This site on an IrrE N-terminal-like domain-containing protein from Weissella presents a mixed chemical problem. Its strands expose hydrophobic side chains, with acidic and basic residues close by, so a binder must cover nonpolar surface without burying unpaired charges.

Target: MDFSELEERIDTQINAAGIGMVYEELEPYDPDIVFIREGKHPLIVINALSATGIPVVARKAHELSHVLDGDGSARSYTFSIGFKNSAERIANRGMVWRLAKIIYEDIPLENRNYYDFMNWFNLPSDFEAIVEESVRHA

Starting antibody Fv: VH: EVQLVESGAEVKKPGSSVKVSCKASGGTSDSPVVSWVRQAPGQGLEWMGRILTELDITRYAQKFQGRVTITADESTSTAYMELSSLRSEDTAVYYCARPDGITNPLALDYWGQGTTVTVSS VL: QSALTQPASVSGSLGQSVTISCTGTSSDFGYHARISWYQQHPGKAPNLMIYDTNRASGVSNRFSGSKSGNTASLTISGLQAEDEADYYCSSSGRNVLFVFGGGTKLTVL

Predicted structure:
């Protein structure tokens, strides 16, 4: 899997959506952040030093999904792999969907393996249901 | 259209400090980054550092680490650069610069007019 | 210190084309790197001409940027007297490091 090409596709979607993006060197376990700024374009801040083990393209797709799929009720969101609040559930589903749509767009269903997807992005078992669903329908 | 207006020229003695301001006006600026760039007489452009205003995080070029402080005041749309322990080699024009903020937040789309700082004994 | 190498000077005749090169390391030109070009006339602030491969707003289509390997190029076609200026390339990797090239003086003959 060439993450460079996938990341270019996600970066293109971020740009097309009118979302600003900057990298910053935060503490290794500090999350990425997206700001939903009234009267301004949204801003994604990616932690260039992230030690979470989740590839940057997935973290970008997660923050993009906060902007595109969220209800806009909060001024900011941080990257989280958890599913306990509705905003993070929506963003994590959107992340998986956007990645799967790119990865599998030209791959027949019988050649798709959702465990490979989970391994590529270092996703915990909590993701299994949404990954299987997204990979099947992408 | 965003315009950046810097404070006026300064003449300083070695060992002192200078603080240059950069006020944004006009248009809507979405860029969260303000950079400072200097240019000594007859020399090239030299990036000094920048501030990410949403998180109040600064990054400085290694050459200026320990002598430069960049700050911003969102309420007045003004950024500041302070350079301490001035030497004659710090004689330069000091520019603030900002990206447009959407397509390439690391490009420097808008530039101030430049502030001449002269360090002489 | 600059990580990007530019020729100190280039020259061209009115109406011709010139190309200014900007060379760096593989890290200066990696996927995340964005290469930009600035024009500076004497006594004035620099002006963004090219960001990555796109012209900045209001910049004539006589200016174009390209990138291949570890080299970026600024090409100015149909040279005019007002193109006589200093030109700087820059690289921005991940938003922490921003570097300029040493600058190129363009003389229009």
């Amino acid at each position: 899997m060439d993450f460079s090409e996938l990341e270019e596709r996600i970066d293109t979607q971020i740009n097309a959506a009118g979302i600003g993006m900057v990298y910053e060197e935060l503490e290794p376990y500090d999350p990425d952040i997206v700001f939903i700024r009234e009267g301004k374009h949204p801003l994604i801040v990616i932690n260039a030093l992230s030690a979470t083990g989740i590839p940057v393209v997935a973290r970008k797709a997660h923050e993009l999904s906060h902007v595109l799929d969220g209800d806009g009720s909060a001024r900011s969101y941080t990257f989280s792999i958890g599913f306990k609040n509705s905003a993070e559930r929506i963003a994590n589903r959107g992340m998986v969907w956007r990645l799967a749509k790119i990865i599998y767009e030209d791959i027949p269903l019988e050649n798709r393996n959702y465990y490979d997807f989970m391994n590529w992005f270092n996703l915990p078992s909590d993701f299994e249901a949404i990954v299987e669903e997204s990979v099947r329908h992408a | 259209e965003v315009q950046l207006v810097e404070s006026g020229a300064e003449v300083k003695k070695p060992g002192s400090s200078v603080k240059v301001s950069c006020k944004a006006s006009g248009g809507t600026s979405d860029s969260p980054v303000v950079s400072w760039v200097r240019q000594a007489p007859g020399q090239g452009l030299e990036w000094m550092g920048r501030i990410l205003t949403e998180l109040d995080i600064t990054r400085y070029a290694q050459k200026f680490q320990g002598r430069v402080t960049i700050t911003a005041d969102e309420s007045t749309s003004t950024a500041y650069m302070e350079l301490s322990s001035l030497r004659s080699e710090d004689t330069a024009v000091y520019y603030c610069a900002r990206p447009d903020g959407i397509t390439n937040p690391l490009a420097l789309d808008y530039w101030g007019q430049g502030t001449t700082v002269t360090v002489s004994s | 210190q600059s990580a990007l190498t530019q020729p100190a000077s280039v020259s061209g005749s009115l109406g011709q084309s010139v190309t200014i090169s900007c060379t760096g390391t593989s890290s200066d030109f990696g996927y995340h790197a964005r290469i930009s070009w600035y024009q500076q006339h004497p006594g004035k602030a620099p002006n963004l001409m090219i960001y990555d491969t796109n012209r900045a707003s209001g910049v004539s289509n006589r200016f174009s940027g390209s990138k291949s390997g570890n080299t970026a190029s600024l090409t100015i076609s149909g040279l005019q007297a007002e193109d006589e200026a200093d030109y700087y390339c820059s690289s921005s990797g991940r938003n922490v490091l921003f570097v300029f090239g040493g600058g190129t003086k363009l003389t229009v003959l």

All structures and binding outcomes here are computed rather than measured. Binder residues carry H: or L: for the heavy or light chain, target residues have no prefix, and numbering is sequential along each chain. Each variant is compared with the reference, the best design so far.

## Variant 1: H:Glu54

With arginine in place of H:Glu54, predicted affinity worsens sharply. The glutamate forms a salt bridge with Arg37 and lies against Phe35 and Leu43. Arginine plausibly turns that attraction into repulsion, though the variant has no reliable pose to inspect.

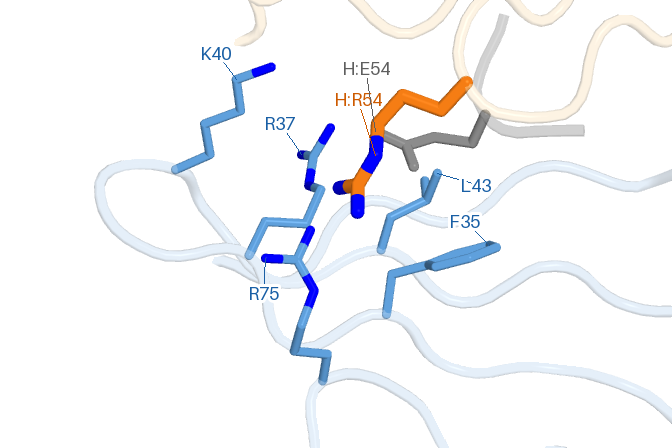
Arginine (orange) in place of H:Glu54 (gray), overlaid on the reference pose, with target residues including Phe35, Arg37 and Leu43 in blue. Dashes in these pictures mark polar contacts in a single prediction; some don't hold up in repeat predictions, and the text doesn't count them.

## Variant 2: L:Tyr31

Modelled binding is preserved with valine in place of L:Tyr31. Tyrosine touches Glu7 and hydrogen-bonds to Asp11 and the Glu8 backbone, while valine holds no lasting contact. A new salt bridge from L:Arg94 to Glu7 may compensate. Like every tie, this leaves the reference unchanged.

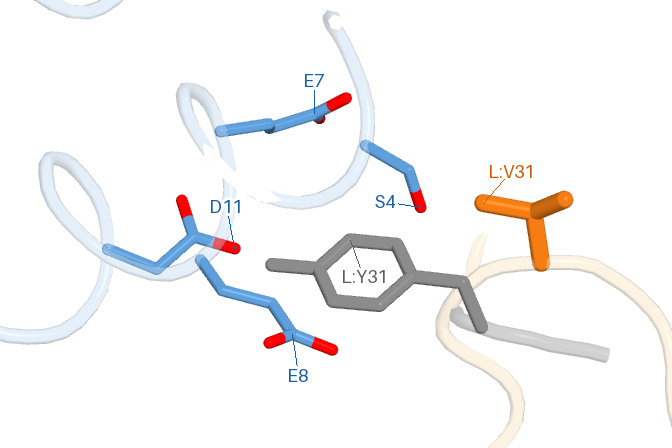
Valine in place of L:Tyr31, with Glu7, Glu8 and Asp11.

## Variant 3: L:Arg34

Per the model, tyrosine in place of L:Arg34 probably does not alter affinity. Arginine only grazes Asp11 and tyrosine finds no stable partner, suggesting that this charge contributes little.

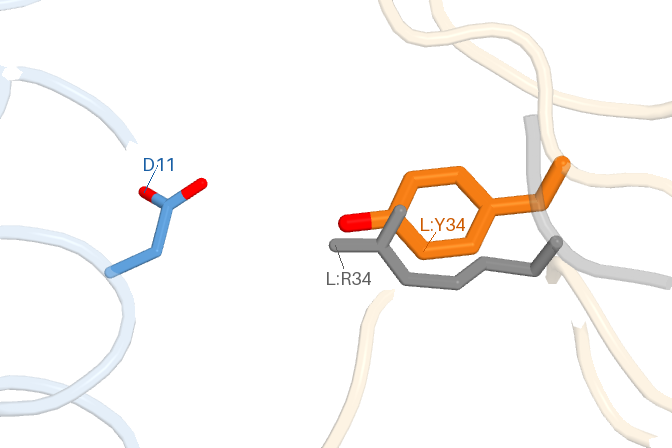
Tyrosine in place of L:Arg34, with Asp11.

## Variant 4: L:Tyr31

Checked in silico, arginine in place of L:Tyr31 looks like a wash. It trades contacts with Glu7, Glu8 and Asp11 for a hydrogen bond to Ser4, forming no salt bridge despite the nearby acids.

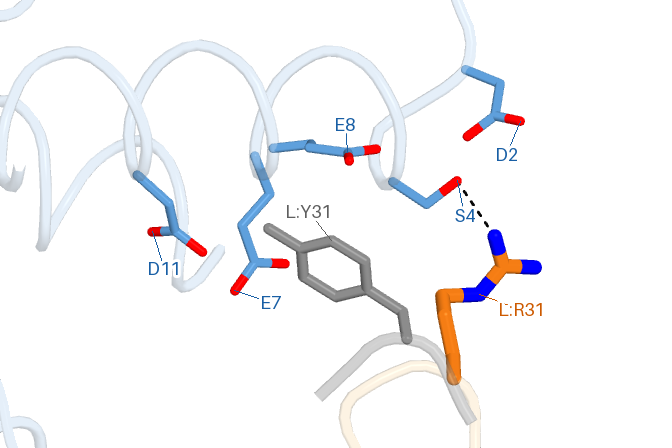
Arginine in place of L:Tyr31, with Ser4, Glu7, Glu8 and Asp11.

## Variant 5: L:Val96

Bearing isoleucine in place of L:Val96, the binder is expected to bind about as strongly. Valine's contact with Glu25 lapses with the longer side chain, apparently at little cost.

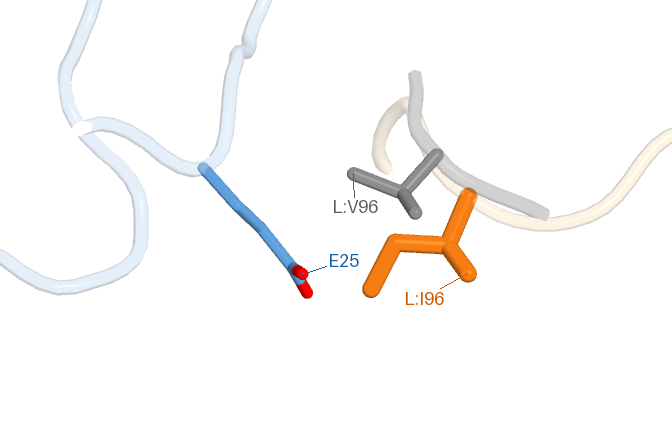
Isoleucine in place of L:Val96, with Glu25.

## Variant 6: H:Leu52

For tyrosine in place of H:Leu52, the computed verdict is a loss. Leucine rests on strand residues Val22 and Glu24. Tyrosine keeps both, reaches Phe35 and Val45, and hydrogen-bonds to Glu24. However, the pose shifts, separating H:Glu54 from Leu43, H:Ile57 from Glu24 and L:Val96 from Glu25. The ring seems to fit at the expense of other contacts.

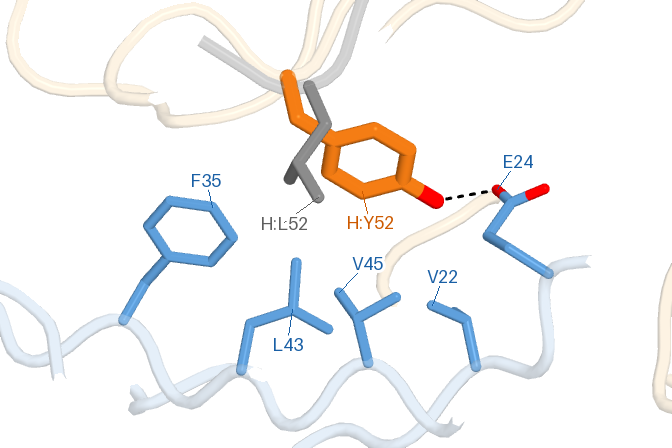
Tyrosine in place of H:Leu52, with Val22, Glu24, Phe35 and Val45, and the reference overlaid on the new pose.

## Variant 7: H:Gly101

With leucine in place of H:Gly101, predicted affinity improves. Glycine in this CDR-H3 position scarcely reaches Gly20, whereas leucine packs against it. Neighbouring H:Ile102 gains contact with Ile19 and a backbone hydrogen bond to Asn15, although H:Pro105 leaves Val22. Leucine probably fills space over a strand residue that has no side chain. This variant becomes the reference.

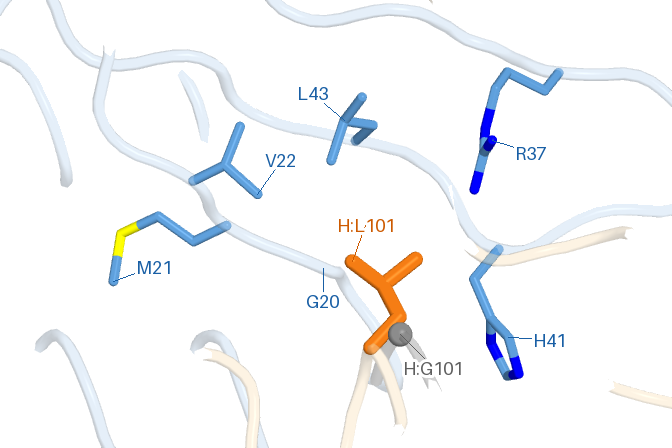
Leucine in place of H:Gly101, with Gly20, Met21 and Val22.

## Variant 8: H:Leu52

Modelled binding is impaired with valine in place of H:Leu52. The shorter side chain loses Val22 and only brushes Glu24 and Leu43. H:Glu54 also leaves Phe35 and Leu43, and H:Arg59 loses its salt bridge to Glu24. Together with the tyrosine result, this suggests a space sized for leucine.

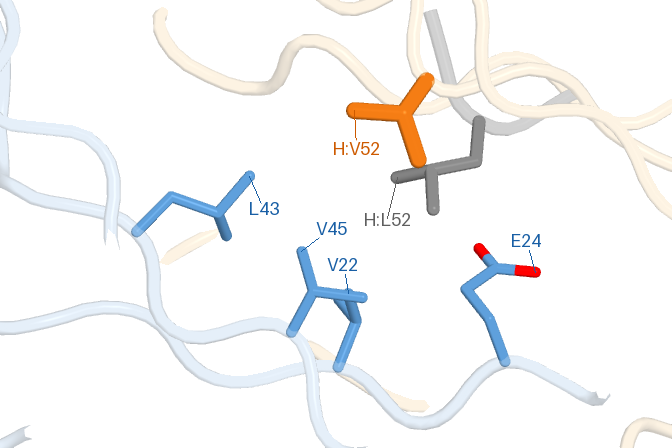
Valine in place of H:Leu52, with Val22, Glu24 and Leu43.

## Variant 9: H:Arg50

Per the model, lysine in place of H:Arg50 probably leaves affinity unchanged. Both form a salt bridge with Glu24, so the positive charge seems to matter more than the group carrying it.

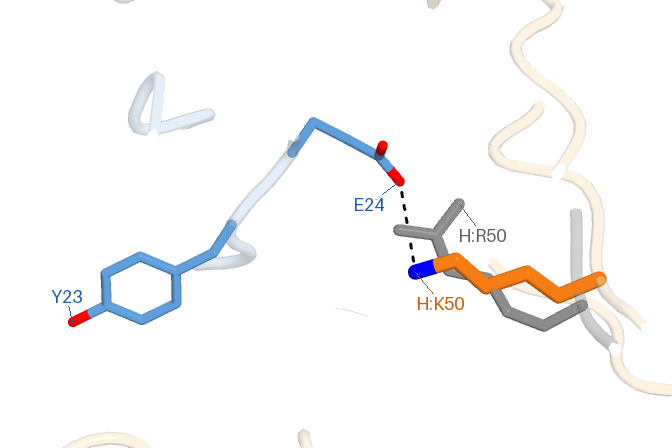
Lysine in place of H:Arg50, with Tyr23 and Glu24.

## Variant 10: L:Asn95

In silico, aspartate in place of L:Asn95 looks like a draw. Both residues merely skim Glu25, perhaps too loosely for the added negative charge to matter.

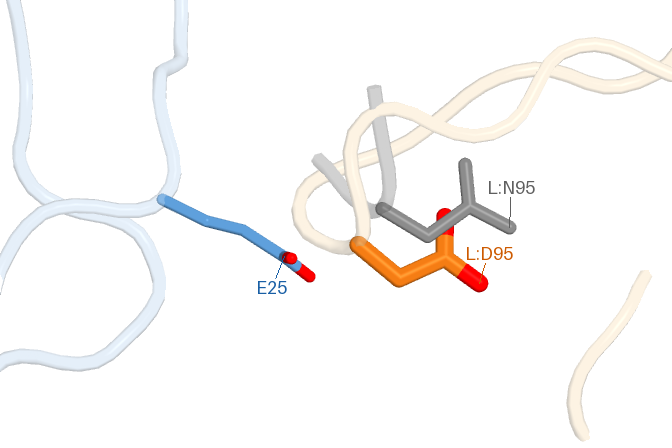
Aspartate in place of L:Asn95, with Glu25.

## Variant 11: H:Pro32

Bearing alanine in place of H:Pro32, the binder is predicted to bind more strongly. Proline sits against Leu43, while alanine hardly reaches it or Arg37. The benefit may be indirect: removing proline's ring could let CDR-H1 and its neighbours settle. H:Val33 now meets Val22, and H:Leu101 forms a backbone-to-backbone hydrogen bond with Met21, though some packing is lost elsewhere. The mutation joins the reference.

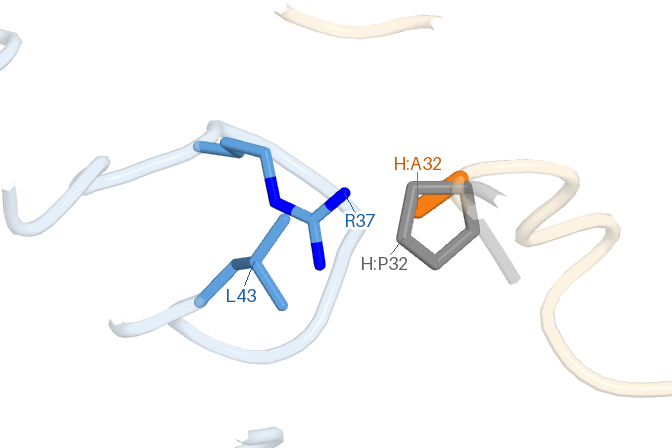
Alanine in place of H:Pro32, with Arg37 and Leu43.

## Variant 12: H:Leu101

For tyrosine in place of H:Leu101, the computed verdict is a large loss. Tyrosine lies against Gly20, but the backbone hydrogen bond to Met21 disappears. The rigid ring may keep the loop from seating against the strand.

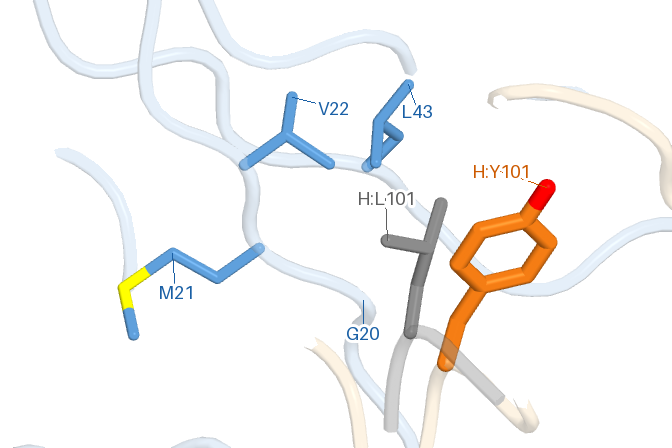
Tyrosine in place of H:Leu101, with Gly20, Met21 and Val22.

## Variant 13: H:Asp30

With glutamate in place of H:Asp30, predicted affinity is maintained. Either acid pairs with Arg37, and the longer one also touches Lys40 without evident benefit.

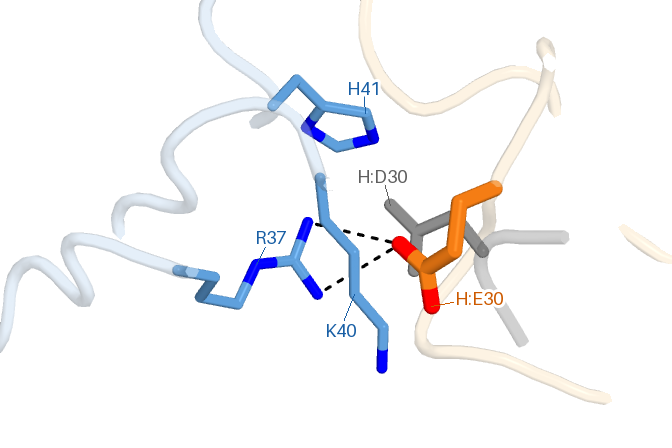
Glutamate in place of H:Asp30, with Arg37, Lys40 and His41.

## Variant 14: H:Thr103

Modelled binding is preserved with aspartate in place of H:Thr103. A glancing contact with Asn15 becomes a hydrogen bond, which may only repay the cost of drawing a carboxylate away from water.

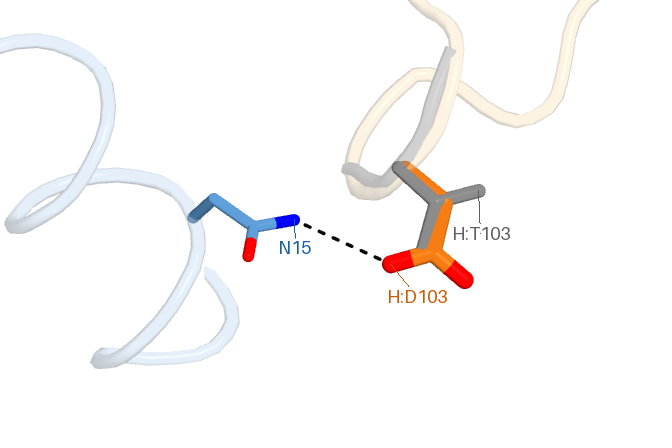
Aspartate in place of H:Thr103, with Asn15.

## Variant 15: H:Leu101

Per the model, tryptophan in place of H:Leu101 probably lowers affinity. It reaches loop residues Gly18, Ile19 and His41, hydrogen-bonding to the histidine. Meanwhile the Met21 backbone bond goes, H:Val33 leaves Val22 and H:Leu106 leaves Tyr23. Tryptophan costs less than the smaller tyrosine, perhaps because its loop contacts partly offset a poor fit along the strand.

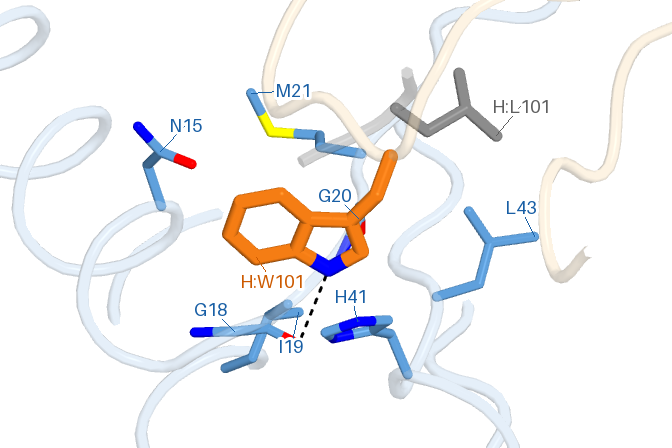
Tryptophan in place of H:Leu101, with Gly18, Ile19, Met21 and His41.

## Variant 16: L:Tyr31

Checked in silico on the current reference, arginine in place of L:Tyr31 looks like an upgrade. Tyrosine here rests on Ser4, which arginine only grazes, so local contacts do not explain the gain. Elsewhere, H:Ala32 meets Leu43, H:Glu54 packs against Arg37 and H:Leu55 reaches Val45, while the Met21 backbone bond is among the contacts lost. Neutral in variant 4, this mutation apparently depends on its background, and it is now carried forward.

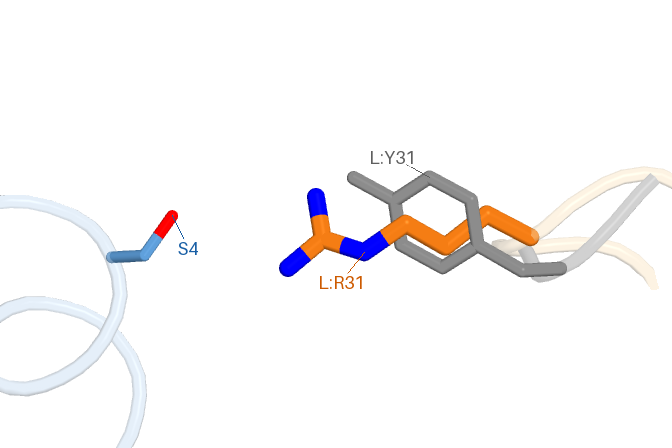
Arginine in place of L:Tyr31, with Ser4, and the earlier binder overlaid on the new pose.

## Variant 17: L:Arg94

Bearing phenylalanine in place of L:Arg94, the binder is expected to bind less strongly. Arginine forms a salt bridge with Asp11 and holds Tyr23 through packing and hydrogen bonds. Phenylalanine keeps only the packing, and L:Val96 loses Val22. Arginine's polar bonds seem to outweigh any repulsion from nearby Lys60.

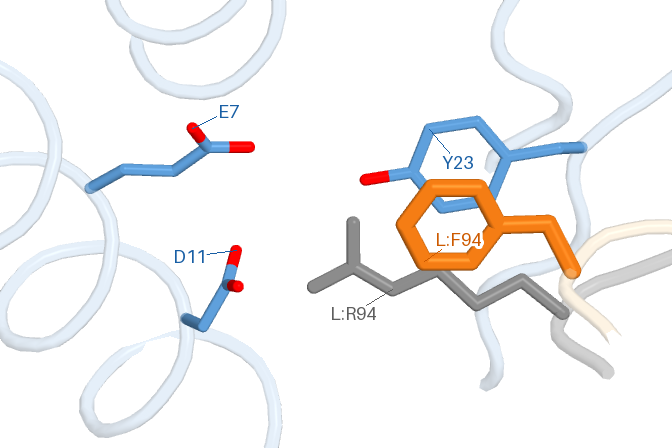
Phenylalanine in place of L:Arg94, with Glu7, Asp11 and Tyr23.

## What the target favors

The best design combines H:Ala32, H:Leu101 and L:Arg31, and its predicted binding is far better than that of the starting Fv.

Best design: VH: EVQLVESGAEVKKPGSSVKVSCKASGGTSDSAVVSWVRQAPGQGLEWMGRILTELDITRYAQKFQGRVTITADESTSTAYMELSSLRSEDTAVYYCARPDLITNPLALDYWGQGTTVTVSS VL: QSALTQPASVSGSLGQSVTISCTGTSSDFGRHARISWYQQHPGKAPNLMIYDTNRASGVSNRFSGSKSGNTASLTISGLQAEDEADYYCSSSGRNVLFVFGGGTKLTVL

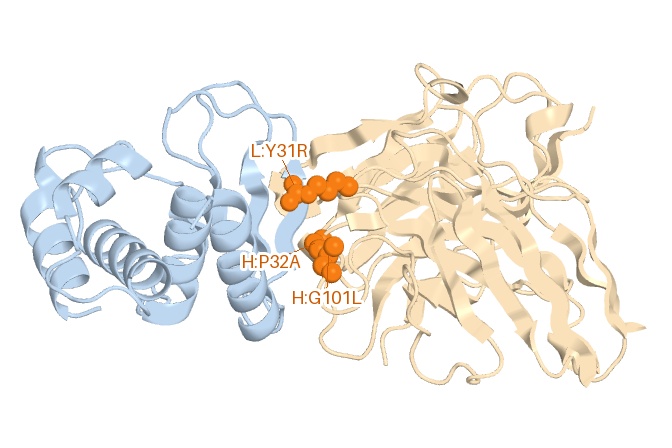
The whole complex, with the target pale blue, the binder pale orange and side chains that differ from the start as orange spheres.

The predictions favor medium-sized aliphatic side chains over the target's strands. H:Leu52 and H:Leu101 cover Val22, H:Leu55 lies on Ile33, Phe35 and Val45, and H:Ile102 extends the packing to the adjoining loops. At H:52 and H:101, both the smaller and the aromatic alternatives tried fare worse than leucine, even when a ring adds contacts.

Around this core, the predictions favor complementary charges: acids at H:30 and H:54 facing Arg37, bases at H:50 and H:59 facing Glu24, and L:Arg94 engaging Asp11 and Tyr23. Either acid serves at H:30, and lysine or arginine at H:50. Alanine is preferred to proline at H:32, while arginine at L:31 helps only in the later background. The modelled results argue against a positive charge at H:54, aromatic bulk at H:52 or H:101, and trading the polar bonds of L:Arg94 for packing alone.